# A nanobody against a bacterial short-chain dehydrogenase/reductase

The starting design is a nanobody that sits mainly on loops and nearby helix residues of its target, a bacterial oxidoreductase of the short-chain dehydrogenase/reductase family. All structures and binding effects described here are computed predictions, not experimental findings.

Target sequence: MTSTCLITGASSGIGRQLALHYAAKGWTVYAVARSADKLNELAGNSGIIALPLDLTDNAALSSAAQQLVHEGVVLDLVLLNAGTCEYVDAKALDLAAFERTFAINFHAVVAATKYLLPLLKASLTPQLAIVSSMAHFFPFTRAEAYGASKAAVSYFADSLRIDLADTGVSVHLIEPGFVDTPLTQKNDFSMPFLVSVDTACNRIYQGLLSGNSRIRFPRRLGYMLKLLSLLPYNLRNKLAQGMKQ

Starting nanobody: QVQLQESGGGLVQPGGSLRLSCAASGFIDRLSVMSWVRQAPGEGREWVSGIRFLDDRTDYADSVKGRFTIARDNVKNTLYLLMDSLKSDDTAVYYCAKLARGYHVRYIGGYDSWGQGTQVTVSS

The predicted pose of the binder on its target:
Amino acid sequence: MTSTCLITGASSGIGRQLALHYAAKGWTVYAVARSADKLNELAGNSGIIALPLDLTDNAALSSAAQQLVHEGVVLDLVLLNAGTCEYVDAKALDLAAFERTFAINFHAVVAATKYLLPLLKASLTPQLAIVSSMAHFFPFTRAEAYGASKAAVSYFADSLRIDLADTGVSVHLIEPGFVDTPLTQKNDFSMPFLVSVDTACNRIYQGLLSGNSRIRFPRRLGYMLKLLSLLPYNLRNKLAQGMKQ
Amino acid sequence: QVQLQESGGGLVQPGGSLRLSCAASGFIDRLSVMSWVRQAPGEGREWVSGIRFLDDRTDYADSVKGRFTIARDNVKNTLYLLMDSLKSDDTAVYYCAKLARGYHVRYIGGYDSWGQGTQVTVSS
């Protein structure tokens, strides 16, 4: 029948554009976010179904997944895009910022995987896509919480890919650089190679269509940061310090 | 790597039935997805139906759902398409194809093994 996906973080930024893009391609899209108002506006588009949900609420997530199972829904793609970024002052560490960041960027992703995997396994070619960041493999200033959370979820995704290989579920890791979204518009520092939401959406869509296990964009920033990560440890740290404000 | 050969096409009147076969040679692992894809004259290739070897789960294009049935015989290493209630717009060359790993079942560019095709013509 029609291809069906579920997209988290769908009320803004990349997630919103992806929901619109997949719906325009004839997909049924379960758009997940906390804001019912923003989702209802989005659901005015044909093929988009609003699913207001707090992903940090495991009981609500479990109930929503069970309702989809009861309705006979089969998910061909689960795109776990929801995330947050709180910058950290290392001279006054806020432990609550770490807890909030990991609750959304890591624990919610693991929980969503747990509860949505049965809906994926019923698809002929199920795809699980997890949005990480280039920050997971290159240390940016003030990113102790964000970068750590994205490193954690990247390791989870890579290990999960190995363990799900015999089930037919494909696991895809998405590693954006800087994308022009409400999240990054709060930044007070230079963002080299800033990518439009439209470009990010197209790169994700094409990467998933092509079956790529890792979708990293933009290419120039990805290559630059990867090359820098190969430098001797002390030199790489020195160069990363130069990016401080 | 896998060789595919379709058979069973022919001329049939509207409302008629046909059974297509796809003989496979070579190894097809249990995680494989295979599909029938058709191409009408002057048109692009259109995905028709697919089956996952792991659990024989099937899916169909809306245009054929309820009329076509995909099936396989593991012993004979053969894929079938049972076509009932045929219409003139079902006229096409029908291909058997195997999906490469990691691709979506409806993405034609993800199929890495193709048969030669068998012609189905629905005409009164």
């Amino acid at each position: 029948m029609t291809s069906t996906c579920l997209i988290t973080g769908a009320s803004s930024g990349i997630g919103r554009q992806l929901a619109l893009h997949y719906a325009a391609k004839g997909w049924t899209v379960y758009a997940v976010a906390r804001s019912a108002d923003k989702l209802n506006e989005l659901a005015g588009n044909s093929g988009i179904i609003a699913l207001p949900l707090d992903l940090t609420d495991n009981a609500a997530l479990s109930s929503a997944a069970q309702q989809l199972v009861h309705e006979g829904v089969v998910l061909d793609l689960v795109l776990l895009n929801a995330g947050t970024c709180e910058y950290v002052d290392a001279k006054a560490l806020d432990l609550a910022a770490f807890e909030r960041t990991f609750a959304i960027n890591f624990h919610a992703v693991v929980a969503a995987t747990k509860y949505l995997l049965p809906l994926l396994k019923a698809s002929l070619t199920p795809q699980l896509a997890i949005v990480s960041s280039m920050a997971h493999f290159f240390p940016f200033t003030r990113a102790e919480a964000y970068g750590a959370s994205k490193a954690a979820v990247s390791y989870f995704a890579d290990s999960l890919r190995i363990d799900l290989a015999d089930t037919g579920v494909s696991v895809h890791l998405i590693e954006p650089g800087f994308v022009d979204t409400p999240l990054t518009q709060k930044n007070d520092f230079s963002m080299p190679f800033l990518v439009s939401v439209d470009t990010a959406c197209n790169r994700i869509y094409q990467g998933l269509l092509s079956g790529n296990s890792r979708i990293r964009f933009p290419r120039r920033l990805g290559y630059m940061l990867k090359l820098l990560s190969l430098l001797p440890y002390n030199l790489r740290n020195k160069l990363a310090q130069g990016m401080k404000q | 790597q896998v060789q595919l050969q379709e058979s069973g096409g022919g001329l049939v009147q509207p409302g008629g039935s046909l059974r297509l076969s796809c003989a496979a040679s070579g190894f097809i692992d249990r995680l494989s997805v295979m599909s029938w894809v058709r191409q009408a004259p002057g048109e692009g290739r259109e995905w028709v139906s697919g089956i996952r070897f792991l659990d024989d789960r099937t899916d169909y294009a809306d245009s054929v759902k309820g009329r076509f049935t995909i099936a396989r015989d593991n012993v004979k290493n053969t894929l079938y398409l049972l076509m009932d209630s045929l219409k003139s717009d079902d006229t096409a060359v029908y291909y058997c194809a195997k999906l490469a790993r990691g691709y979506h079942v409806r993405y034609i560019g993800g199929y890495d093994s193709w048969g030669q095709g068998t012609q189905v013509t629905v005409s009164s």

Numbering runs sequentially along each chain and follows no antibody scheme. The nanobody's CDR1 touches target Asp166, and CDR2 lies against the target stretch from Lys121 to Leu124. CDR3 spans target Ser3, Trp27, Leu124, Thr125, Leu209 and Ser210. Each design is made from, and compared with, the best one so far, called the template.

## CDR3 and the target's N-terminus

Arg106His is predicted to improve binding. The arginine only grazes target Met1, Thr2 and Ser3, whereas histidine rests against Met1 and hydrogen-bonds to Ser3. A compact polar ring can do both jobs at once, which may explain the gain. This design becomes the template.

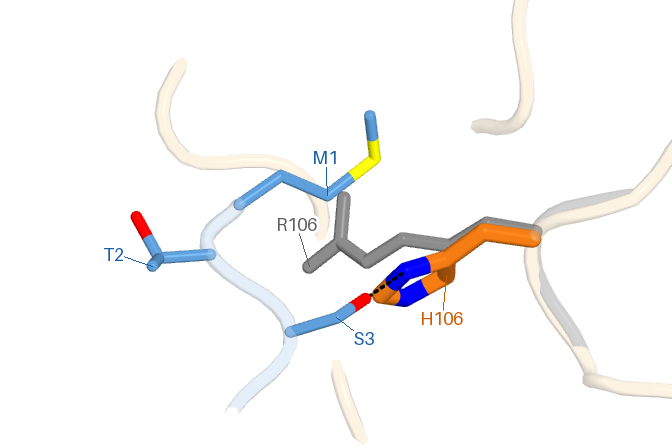
Arg106His beside target Met1, Thr2 and Ser3, with the old side chain gray, the new one orange and target residues blue. Throughout, dashed lines are the polar contacts of just the one model drawn; some don't hold up in repeat predictions, and the text doesn't count them.

His106Trp is predicted to bind worse. Tryptophan keeps the contacts with target Met1 and Ser3 and adds Thr2, so the contacts alone do not explain the loss. Since arginine and tryptophan both trail histidine, the site may prefer the smaller side chain. His106 stays.

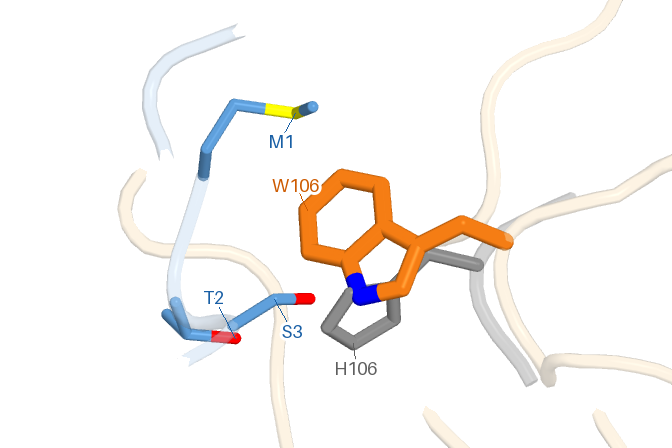
His106Trp beside target Met1, Thr2 and Ser3.

Arg52Glu + His104Ser + Val105Asn brings a large predicted loss, and the nanobody cannot be placed reliably. In the template, Arg52 hydrogen-bonds to the backbone of target Lys121 and Ser123, His104 meets target Ser3 and Trp27, and Val105 lies against target Leu124 and Thr125. Glutamate cannot donate to backbone carbonyls, serine has less reach, and asparagine is polar where valine is hydrophobic. Any of these could contribute, and none is kept.

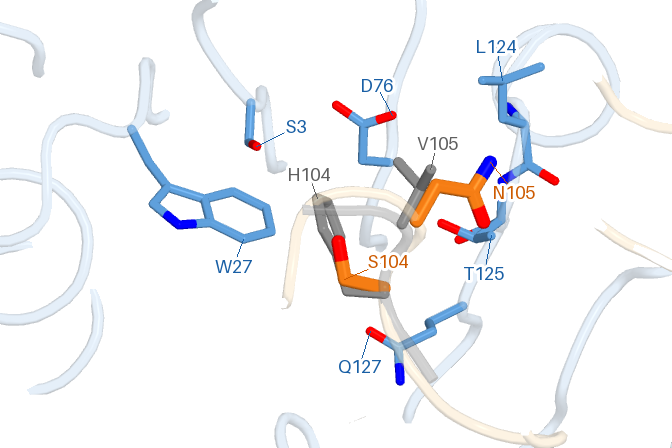
His104Ser and Val105Asn laid onto the template's pose, near target Ser3, Trp27, Leu124 and Thr125.

With Arg101Trp + Gly102Asn + His106Trp, predicted binding is greatly reduced. Arg101's hydrogen bond to the backbone of target Ala165 disappears, and Trp101 finds no stable partner. Position 102 trades a backbone hydrogen bond with target Gln127 for contact with Gly211, while Trp106 shifts onto target Ser3 and Trp27. Val105 also loses its bond to target Thr125, and Arg57 replaces Arg52 at target Lys121. The disturbed CDR3 hydrogen bonds are a plausible cause, though no single mutation can be blamed. The template stands.

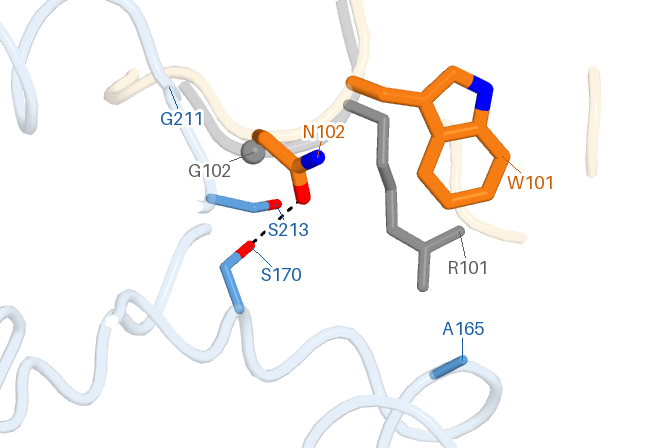
Arg101Trp and Gly102Asn near target Ala165, Ser170, Gly211 and Ser213.

His104Asn leaves predicted binding essentially unchanged. Like histidine, asparagine hydrogen-bonds to target Ser3 and lies against Trp27, so an amide seems able to stand in for the ring. The template keeps histidine.

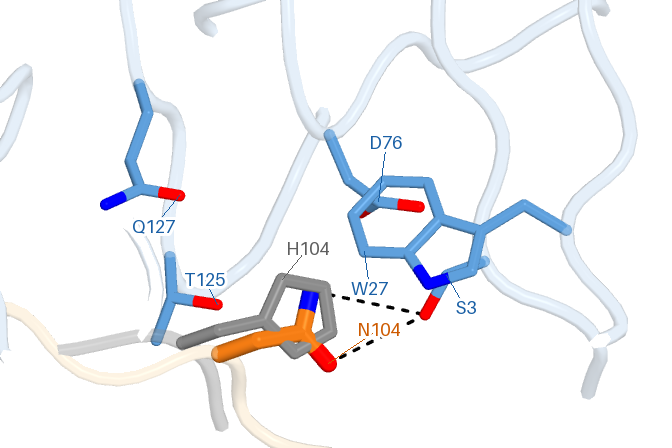
His104Asn among target Ser3, Trp27, Asp76, Thr125 and Gln127.

## CDR2 and the loop around target Leu124

Arg52Lys + Arg57Leu + His104Asn is predicted to bind better. Lys52 retains the hydrogen bond to the target's Ser123 backbone and the contact with Leu124, though not the bond to Lys121 in this model. Leu57 gives up arginine's bond to the backbone of target Ala122 and lies along Ala122, Ser123 and Leu124. Asn104 now only brushes the target. Because His104Asn alone is neutral, the CDR2 pair probably supplies the gain, perhaps through leucine's fit to a nonpolar patch, but neither mutation is tested alone. All three enter the template.

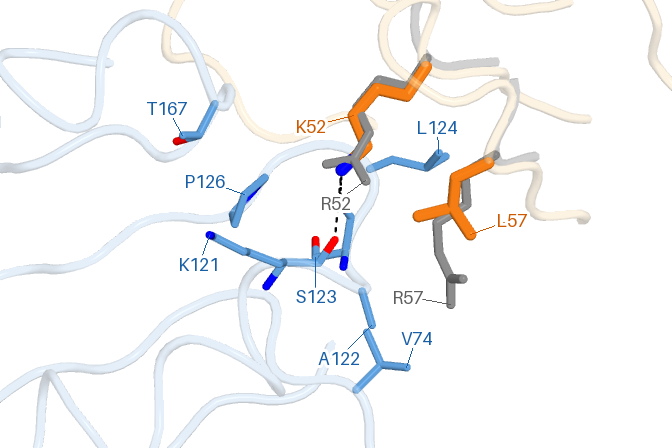
Arg52Lys and Arg57Leu along target Lys121, Ala122, Ser123 and Leu124.

Thr58Ile is predicted to impair binding. Either side chain only skims target Leu124, and the nanobody even gains contacts, from Trp47 to target Leu124 and from Tyr103 to target Gly211. The contacts leave this loss unexplained, and Thr58 is retained.

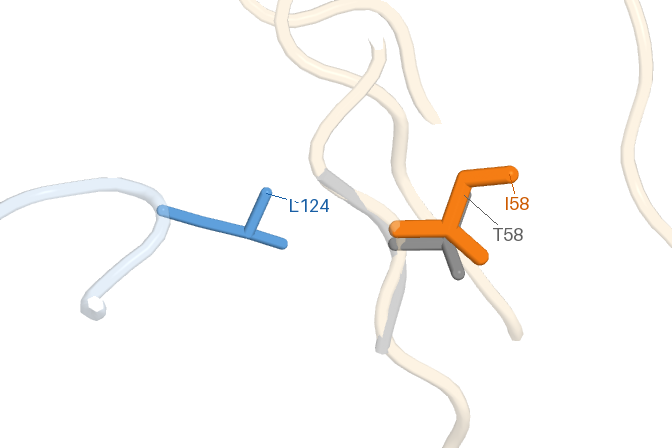
Thr58Ile near target Leu124.

Ile51Ala gives a predicted loss. Position 51 hardly meets the target in either form, but its neighbors shift: Lys52 loses its bond to target Ser123, Leu54 leaves target Thr167, and Leu57 leaves target Leu124. Asp59 also approaches the like-charged target Asp76. New contacts from Leu31 to target Thr167 and Tyr60 to target Met1 apparently do not compensate. Isoleucine may brace CDR2 from within, and it stays.

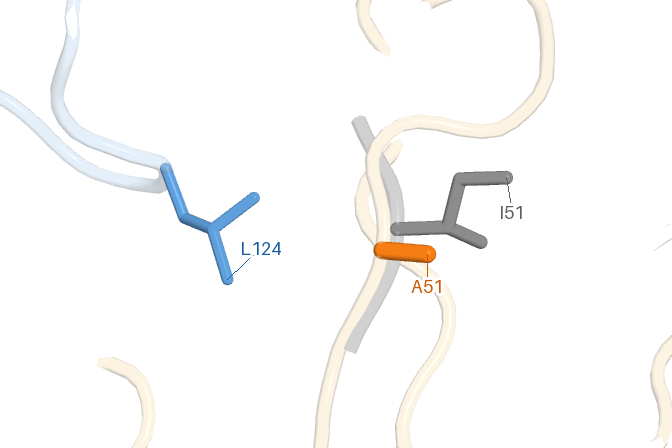
Ile51Ala near target Leu124.

Lys52Gln is predicted to bind far worse. Glutamine still touches target Leu124 but makes no hydrogen bond to the Ser123 backbone. Arginine and lysine both make that bond, suggesting that the carbonyl is best served by a long, positively charged donor. The template keeps Lys52.

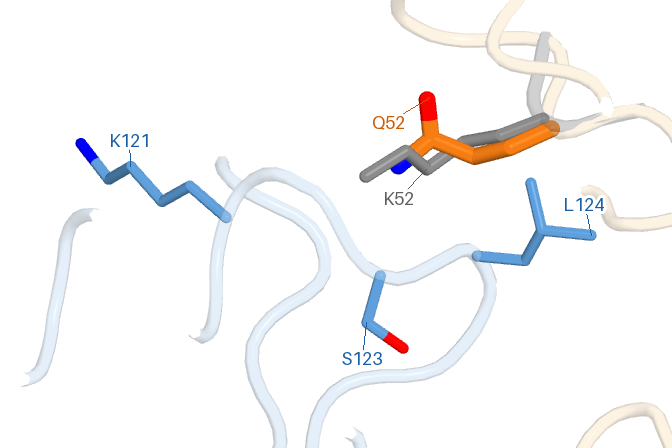
Lys52Gln beside target Lys121, Ser123 and Leu124.

## The patch at target Leu209 and Ser210, and the wider interface

Tyr103Arg yields a predicted gain. Arginine keeps tyrosine's contact with target Ser210 and the hydrogen bond to its backbone, while letting go of Leu209. Elsewhere, Leu99 settles against target Thr125 and Asn104 against target Trp27. A flexible donor may hold Ser210 while letting the rest of CDR3 sit more closely. This design becomes the template.

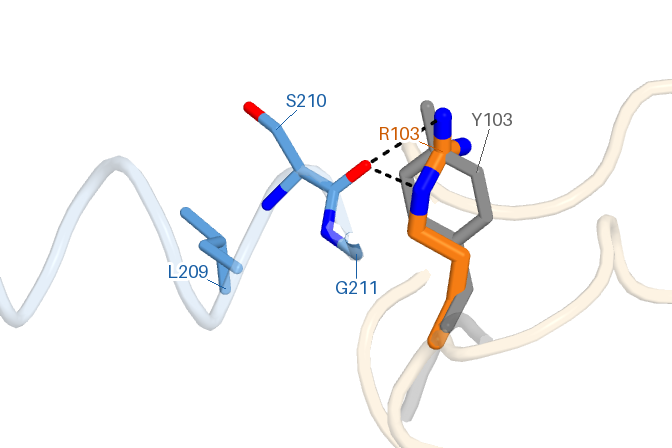
Tyr103Arg beside target Leu209, Ser210 and Gly211.

Lys52Tyr + Gly102Gln + Val105Tyr is predicted to impair binding severely, with no dependable binding geometry. In the template, Lys52 bonds to the backbone of both target Lys121 and Ser123, while the backbones of Gly102 and Val105 bond to target Gln127 and Thr125. Added bulk could obstruct such close approaches, and tyrosine lacks lysine's charge, but these effects cannot be separated. The mutations are dropped.

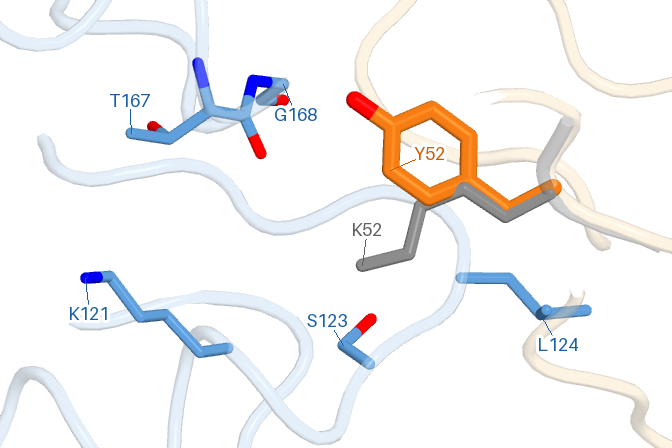
Lys52Tyr laid onto the template's pose, near target Lys121, Ser123, Leu124 and Thr167.

For Leu54Phe + Thr58Val + Asn104Asp, predicted binding is sharply reduced, and the nanobody's placement is again uncertain. The template's Leu54 rests on target Thr167, Thr58 is peripheral, and Asn104 engages target Ser3 and Trp27. Aspartate would bring a negative charge near target Asp76, although the larger phenylalanine or the loss of threonine's hydroxyl could matter too. The template is unchanged.

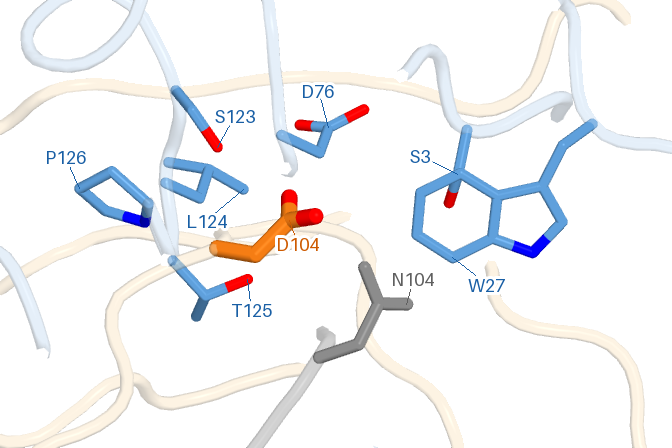
Asn104Asp laid onto the template's pose, near target Ser3, Trp27, Asp76 and Thr125.

Tyr107Ile is predicted to bind worse. Both residues contact target Leu209, but with isoleucine, Asn104 comes away from target Trp27. The broad aromatic ring may help support the shape of CDR3, and Tyr107 stays.

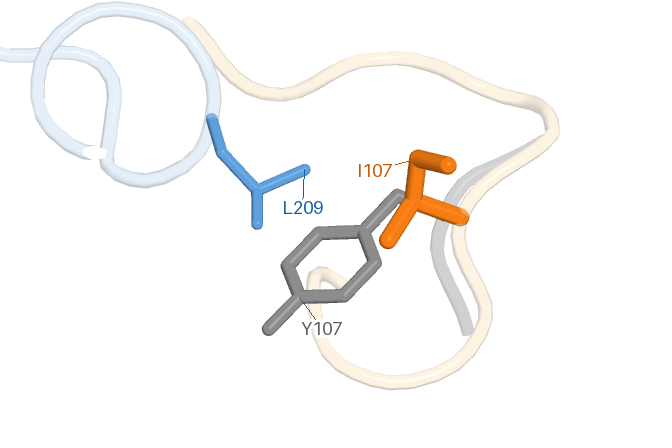
Tyr107Ile against target Leu209.

Ile51Val + Asp59Ile + Tyr107Ser produces a large predicted loss. Val51 remains marginal to the interface, and Ile59 adds target Met1 to the existing Leu124 contact, but Ser107 scarcely reaches target Leu209. Arg103's hydrogen bond moves from the backbone of target Ser210 to that of Leu209, and His106 touches target Ser3 without bonding to it. Weaker support for CDR3 would fit the Tyr107Ile result, although the other mutations may share the blame. None is carried forward.

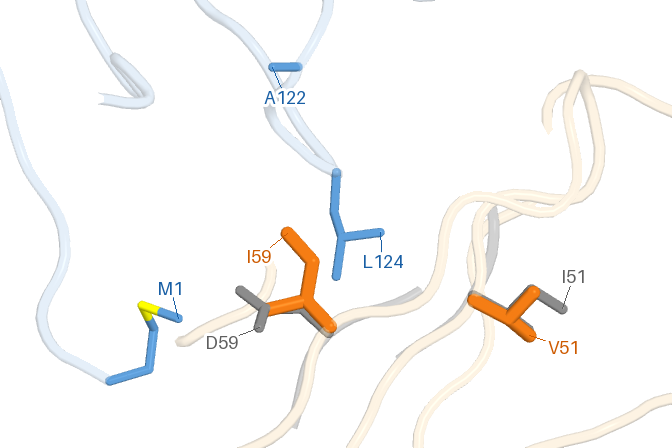
Asp59Ile and Ile51Val near target Met1, Ala122 and Leu124.

## The interface as a whole

The best design is Arg52Lys + Arg57Leu + Tyr103Arg + His104Asn + Arg106His. It is predicted to bind far better than the starting nanobody, and its interface is modelled with confidence.

Final nanobody: QVQLQESGGGLVQPGGSLRLSCAASGFIDRLSVMSWVRQAPGEGREWVSGIKFLDDLTDYADSVKGRFTIARDNVKNTLYLLMDSLKSDDTAVYYCAKLARGRNVHYIGGYDSWGQGTQVTVSS

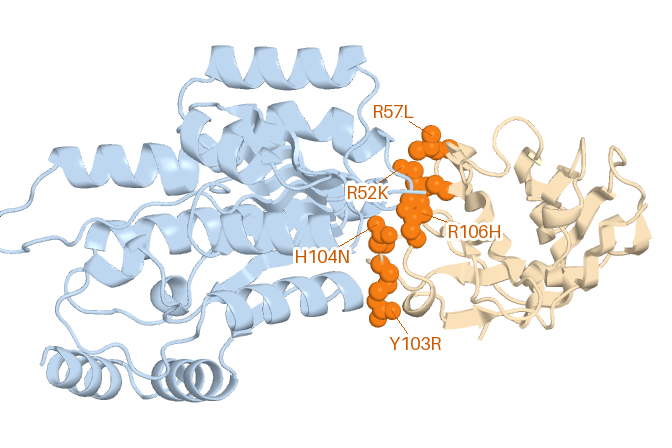
The final complex, with the target pale blue, the nanobody pale orange and side chains that differ from the start as orange spheres.

The predictions favor a binder that surrounds target Leu124 and Thr125 with nonpolar side chains, such as Leu57, Leu99 and Val105, and offers hydrogen bonds to the target's exposed backbone. Long, positively charged donors suit position 52, facing target Lys121 and Ser123, and position 103, facing target Ser210. Near target Ser3, they favor medium-sized polar residues: histidine at 106, and asparagine or histidine at 104.

They also favor keeping Tyr107 against target Leu209, and keeping Ile51 and Thr58 despite their slight contact with the target. Glutamine at 52 and tryptophan at 106 are best avoided. Bulk at 101, 102 or 105 and negative charge at 52 or 104 also look unfavorable, though that evidence comes only from combined mutations.